Q: What is the starting design, and how does it sit on its target?

The target, a DUF6968 domain-containing protein or one domain of it: MPGSRFLSGSDAMIILTHRLRLQSPQGERAIEIAIHQPEPDDRCWTCAYSIGWPDRTRKSQAYGLDALQALVMALQKIGSEIYTSDHHRSGSLRAEGDERGYGFPVPQGLKDMVIGSDADLV

The starting minibinder, 67 residues long: MKYKEAAKKLLEKAIEKDDDKKARALYRFLSLYDHFSDNGDDEKAKRLFKAFADDVDIDFEELLKLA

Predicted starting complex, target first:
């Protein structure tokens, strides 16, 4: 069995940041997304991330057999959280700039939800 | 908790057998599990769960027997 419950979020260095814009009647807000360096644990790798929603910063992590898989799974997990969020459903969330789409891949089961250039990510 | 414990058991076996394809699929399942379980979005969780199984040939009957 993997040793821990796959380590929770860690103090690992932030290696990537990404920003989305949230539109509301009260104005525009930046949504900061941070992805941390994948770290080894026992027999797996973990990749922590955060999503700076206006009401609460969401912190979580993904797992992999190696660092690359942990990173890819973190990207897909972020995509899943975005596309299942009320902010996406209401149409209030935008990529920075004029792009339609958020720049994150989603798991295969959510491909029918993607918009804009996200359709080119698999 | 049944699916999570079963997936962990299958993952350990896949690692022991050097079955990288199955191990990677099980890490994908485990990565997404808490998101859908915590949000109470059972319909999307079921859809993602089935899509992963179909995509990488994970046997859900085998998964359930280990739970």
């Amino acid at each position: 069995m993997p040793g821990s419950r796959f380590l929770s979020g860690s103090d690992a260095m932030i290696i990537l940041t990404h920003r989305l814009r949230l539109q509301s009647p009260q104005g525009e807000r930046a949504i900061e997304i941070a992805i941390h360096q994948p770290e080894p644990d026992d027999r797996c790798w973990t990749c922590a991330y955060s999503i700076g929603w206006p009401d609460r910063t969401r912190k979580s992590q993904a797992y992999g057999l190696d660092a690359l898989q942990a990173l890819v799974m973190a990207l897909q997990k972020i995509g899943s959280e975005i596309y299942t969020s009320d902010h996406h459903r209401s149409g209030s969330l935008r990529a920075e700039g004029d792009e339609r789409g958020y720049g994150f891949p989603v798991p295969q089961g959510l491909k029918d939800m993607v918009i804009g250039s996200d359709a080119d990510l698999v | 908790m049944k699916y999570k414990e079963a997936a962990k058991k299958l993952l350990e076996k896949a690692i022991e057998k050097d079955d990288d394809k199955k191990a990677r699929a099980l890490y994908r399942f485990l990565s997404l599990y808490d998101h859908f379980s915590d949000n109470g979005d059972d319909e999307k969780a079921k859809r993602l769960f089935k899509a992963f199984a179909d995509d990488v040939d994970i046997d859900f009957e085998e998964l359930l027997k280990l739970a």

A: The binder's second helix lies across the target's A62 to L65 stretch and the helical residues M73, K77, E81 and T84. Its third helix meets the target's P107 to D112 segment. All structures and binding effects here are computed, and none has been tested experimentally. Each mutant is compared with the incumbent, the best design so far.

Q: Binder L32 rests against target K77 and P107. What does L32V do?

A: It is expected to hurt, so the starting design stays. No reliable binding pose emerges. The shorter valine may leave too little contact to settle this version of the interface.

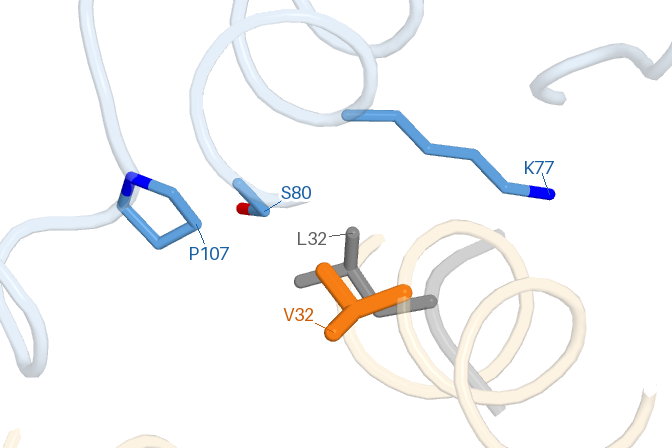
Binder mutation L32V near target K77, S80 and P107, with the old side chain gray, the new one orange and target residues blue. Throughout, dashed lines are the polar contacts of just the one model drawn; the text counts only contacts that most of the models share.

Q: What about I15F, H35Y and D38E together? Binder I15 grazes target R43, H35 contacts target E81 and hydrogen-bonds to T84, and D38 has no steady partner.

A: Computed binding goes up, and this mutant becomes the incumbent. F15 lies against target R43 and L65, Y35 keeps the histidine's contacts, and E38 forms a salt bridge with target R58. Binder A23 also meets target L65. Longer reach plausibly helps at both ends of the site, though no single mutation can be credited.

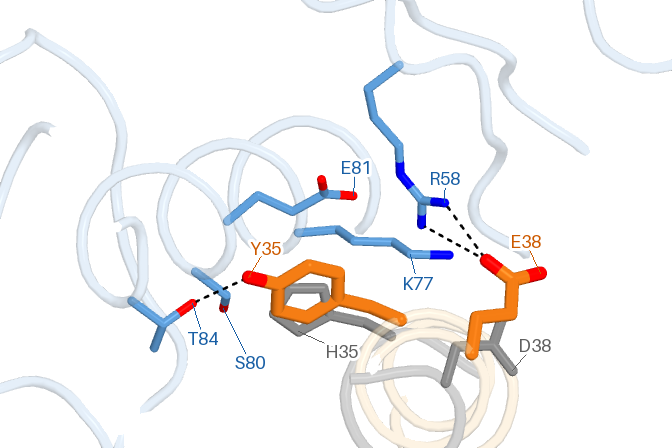
Binder H35Y and D38E with target R58, E81 and T84.

Q: Binder S31 sits against target A62 and M73, hydrogen-bonding to the Y63 backbone and, through its own backbone, to K77. How does S31W fare?

A: It is expected to hurt badly and is dropped. The model finds no convincing pose. Tryptophan probably cannot fit this close to the target's strand, and it lacks serine's hydroxyl.

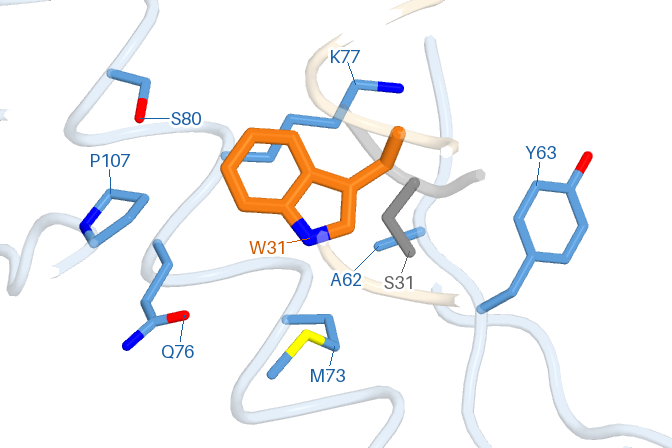
Binder S31W among target A62, Y63, M73 and K77.

Q: K8E reverses a charge at a binder position with no steady target contact. Does it matter?

A: Computed binding hardly moves, and the incumbent stays. E8 finds no partner either. Binder D34 gains a salt bridge to target K77, without evident benefit.

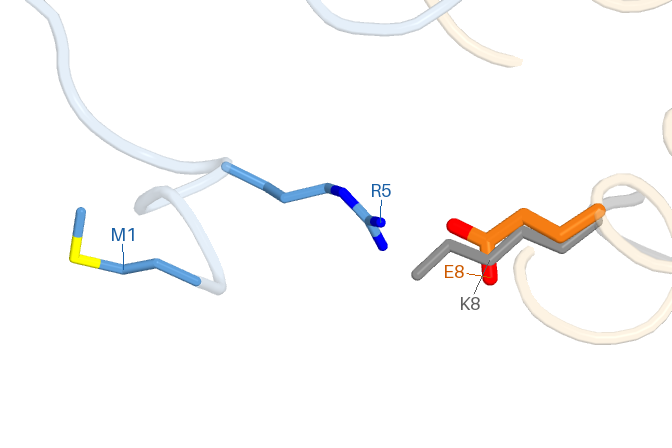
Binder K8E with target M1 and R5.

Q: And E38V, at the binder glutamate paired with target R58?

A: Computed binding goes down sharply, leaving no dependable pose, so E38 stays. Valine cannot pair with arginine and is less suited to a helix, and either could contribute.

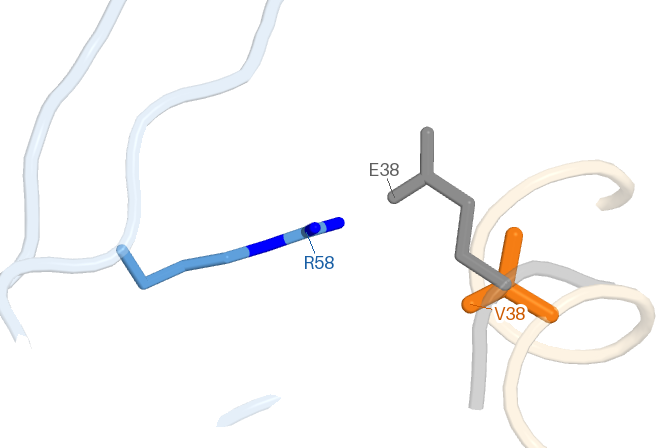
Binder E38V beside target R58.

Q: Binder F15 contacts target R43 and L65, R28 lies against target M73, and L30 brushes target Y63. What happens with F15D, R28Q and L30N?

A: The combination is expected to hurt greatly and is discarded. It has no trustworthy pose. Making two hydrophobic residues polar could weaken both the interface and the binder's fold, but the three effects cannot be separated.

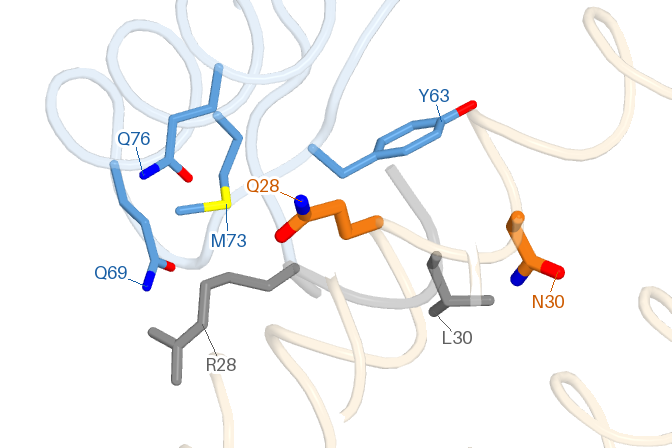
Binder R28Q and L30N near target Y63, Q69 and M73.

Q: Suppose K8E is paired with A51Q. Binder K8 has no steady contact, and A51 only skims target G109.

A: This pair is expected to help, and both mutations are carried forward. Q51 reaches target Q108 and hydrogen-bonds to the G109 backbone. Binder D34 pairs with target K77, and binder K44 touches target T84. Since K8E alone changes little, the likely source is glutamine, whose amide suits a loop's exposed backbone.

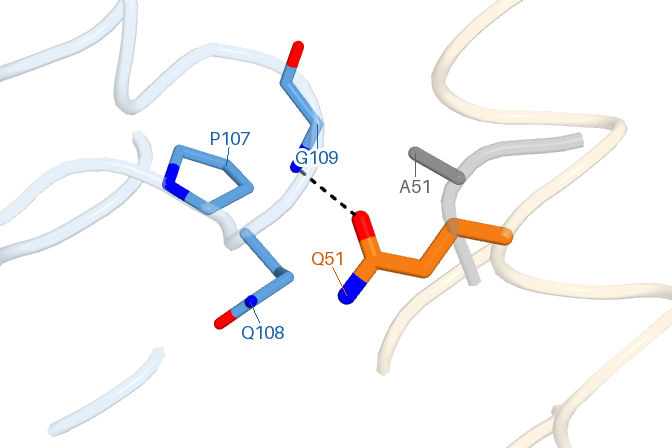
Binder A51Q beside target P107, Q108 and G109.

Q: In the incumbent, binder E12 forms a salt bridge with target R43. What comes of E12W?

A: Computed binding goes down, so the glutamate remains. W12 makes only glancing contact with target M1 and R43, apparently giving up a charge pair for little packing.

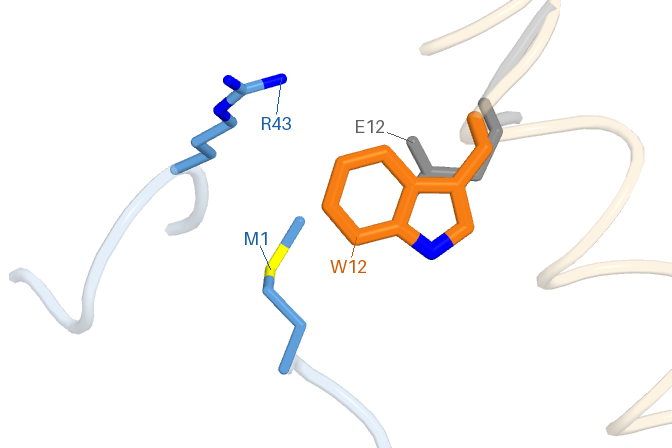
Binder E12W with target M1 and R43.

Q: How about F15I, A23E and R24Y? Binder F15, A23 and R24 all touch target L65. F15 also meets target R43, while R24 contacts target Q69 and pairs with D66.

A: Computed binding falls steeply, and the mutant is set aside. I15 loses target L65. Y24 keeps the L65 and Q69 contacts but not the D66 salt bridge, while E23 puts a charge against that leucine, near the acidic D66. The binder's E12 and D34 salt bridges also go, as does Q51's packing against target Q108. Several losses probably add up.

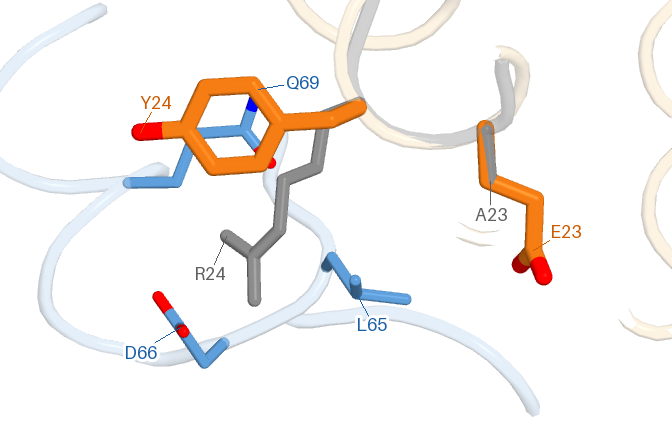
Binder R24Y and A23E near target L65, D66 and Q69.

Q: What does L32V do in the present incumbent, where binder L32 touches target M73, K77 and P107?

A: This time it is expected to help, and it is kept. V32 holds target K77 and P107 but releases M73. Binder F36 gains target T84, and binder R47 and L48 gain target L110, although binder Y35 and K44 lose their T84 hydrogen bond and packing, respectively. Perhaps the smaller residue lets the helices settle differently once other contacts secure the pose. The same mutation is expected to hurt the starting design, so context matters.

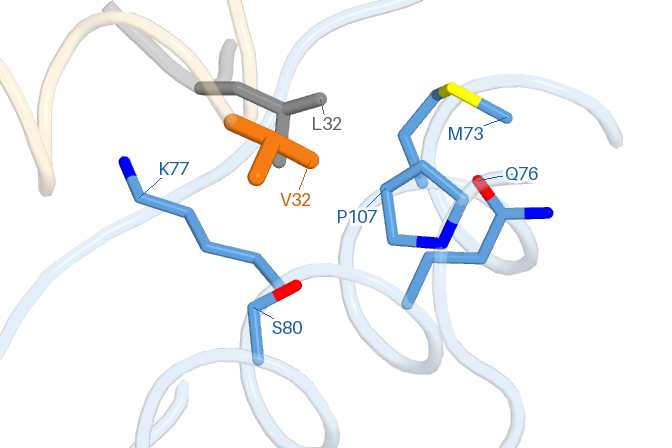
Binder L32V among target M73, K77 and P107.

Q: Binder E38 still pairs with target R58. What is the effect of E38P?

A: A large drop in computed binding rules it out. P38 has no steady partner. Binder V32 loses target P107 and binder R47 loses target L110, though Y35 regains its hydrogen bond. Proline may distort the helix, but the missing charge is what it shares with valine, which points to the salt bridge.

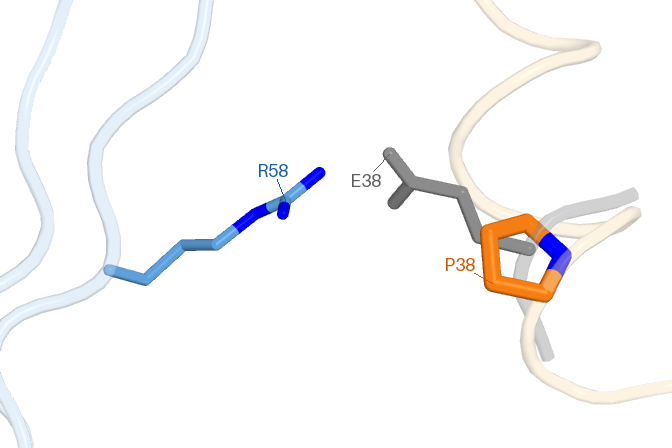
Binder E38P beside target R58.

Q: R28G removes the binder side chain lying against target M73. How does that turn out?

A: Computed binding goes up, giving a new incumbent. G28 scarcely contacts target Q69 and M73, while binder Y27 gains a hydrogen bond to the target's R43 backbone and Y35 regains its bond to target T84. Glycine usually destabilizes helices, but shedding bulk here may let this one seat better.

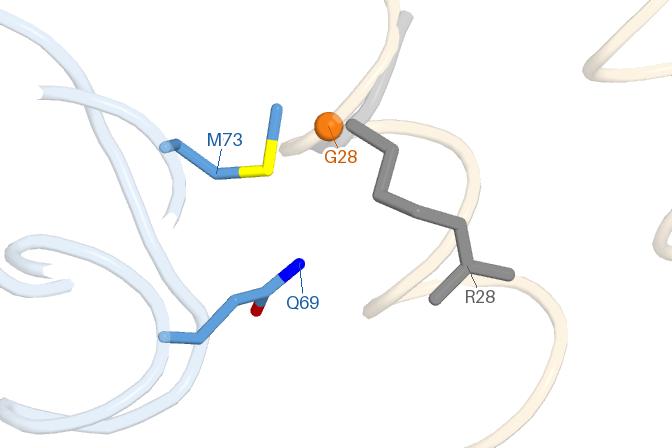
Binder R28G near target Q69 and M73.

Q: Take K21D, Y27L and D34S. Binder K21 has no steady partner, and D34 pairs with target K77. Binder Y27 covers target C44, Y63, G64 and L65 and hydrogen-bonds to the R43 backbone.

A: Together they are expected to hurt and are not kept. D21 stays unengaged, and S34 only brushes target K77. L27 covers the same patch plus target P2, without the hydrogen bond. Binder E12, F15 and R47 lose target R43, L65 and L110, respectively, though R47 gains a bond to the G109 backbone. The lost polar contacts are a plausible cause.

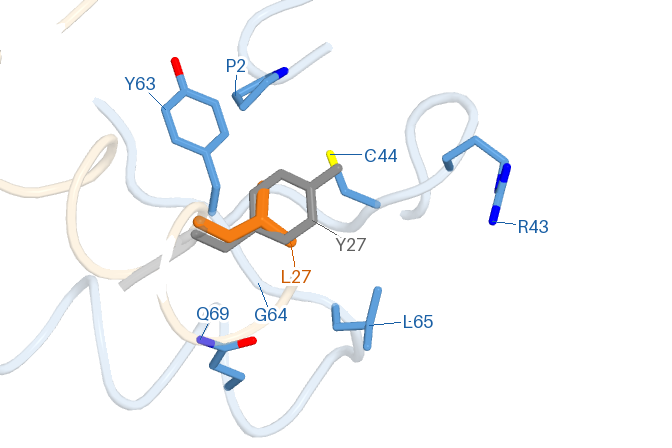
Binder Y27L with target P2, R43, C44, Y63 and L65.

Q: And Y27L alone, replacing that same hydrogen-bonding tyrosine?

A: Computed binding goes down, so Y27 stays. Leucine keeps the packing partners but cannot bond to the target's R43 backbone. Binder F15 also loses target L65, and Q51 loses a hydrogen bond to the target's Q108 backbone. The site seems to prefer a ring with a polar tip.

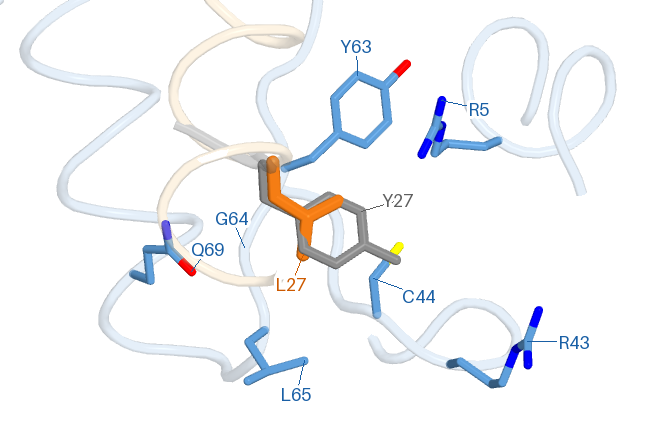
Binder Y27L with target R43, C44, Y63, G64 and L65.

Q: What if Y27L comes with D20P and K44H? Binder D20 contacts target L65, and binder K44 now lies against target L110 and M113.

A: Computed binding is about level, and the incumbent stands. P20 makes little contact with target L65, H44 keeps the lysine's partners, and the losses seen with Y27L alone recur. The added mutations may offset that cost, but the contacts do not show how.

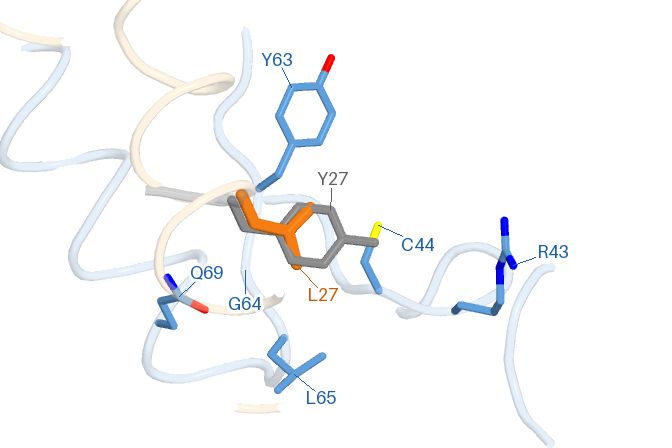
Binder Y27L against target C44, Y63, G64 and L65.

Q: Does K44H by itself, at that contact with target L110 and M113, change anything?

A: It is expected neither to help nor to hurt, so K44 remains. Histidine touches the same residues, while binder Q51 loses its bond to the target's Q108 backbone. This hints that D20P supplies the previous offset, though it is never tried alone.

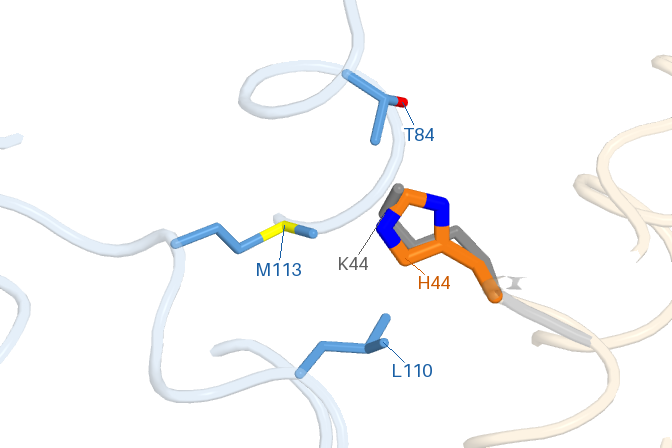
Binder K44H near target T84, L110 and M113.

Q: What about S31K with K44E? Binder S31 contacts target A62 and hydrogen-bonds with Y63 and K77, and binder K44 meets target L110 and M113.

A: Computed binding drops heavily, with no credible pose, and the pair is rejected. Lysine at 31 may crowd the site, as tryptophan seems to, and repel target K77. Glutamate at 44 could also contribute, given the target's nearby D112.

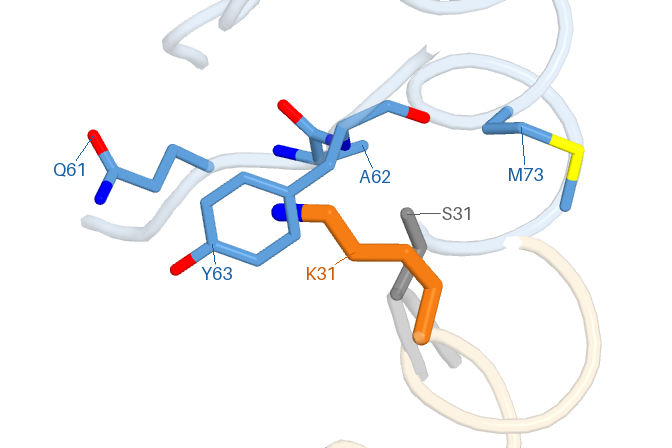
Binder S31K, laid onto the incumbent's pose, with target Q61, A62, Y63 and M73.

Q: Which design is best overall?

A: The one carrying K8E, I15F, R28G, L32V, H35Y, D38E and A51Q. Its computed binding is far above the starting design's, and its interface is confidently modeled.

Its sequence: MKYKEAAEKLLEKAFEKDDDKKARALYGFLSVYDYFSENGDDEKAKRLFKQFADDVDIDFEELLKLA

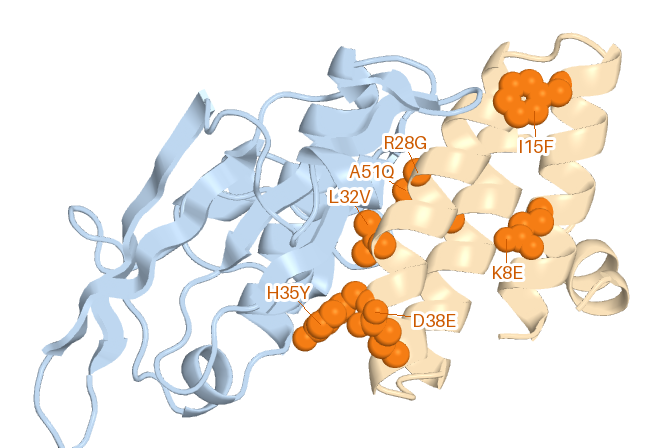
The final complex, with the target pale blue, the binder pale orange and side chains that differ from the start as orange spheres.

Q: So what does this target want from a binder?

A: The predictions favor a second helix with small residues where it approaches closely: glycine at binder position 28, serine at 31 and, once the surrounding contacts are present, valine at 32. They favor tyrosine at 27, covering the target's Y63 to L65 stretch and bonding to its R43 backbone, and glutamates at 12 and 38 facing target R43 and R58. Glutamine at 51 appears to suit the target's Q108 and G109 backbone.

With less direct evidence, they favor binder F15 against target L65, Y35 at target T84, and the charge pairs of binder R24, D34 and R47 with target D66, K77 and D112. Binder F36 and L48 provide hydrophobic packing against target L110, where position 44 accepts lysine or histidine.

The changes to avoid, by these predictions, are bulk at binder position 31, loss of the acid at 12 or 38, and a lone swap of Y27 for leucine.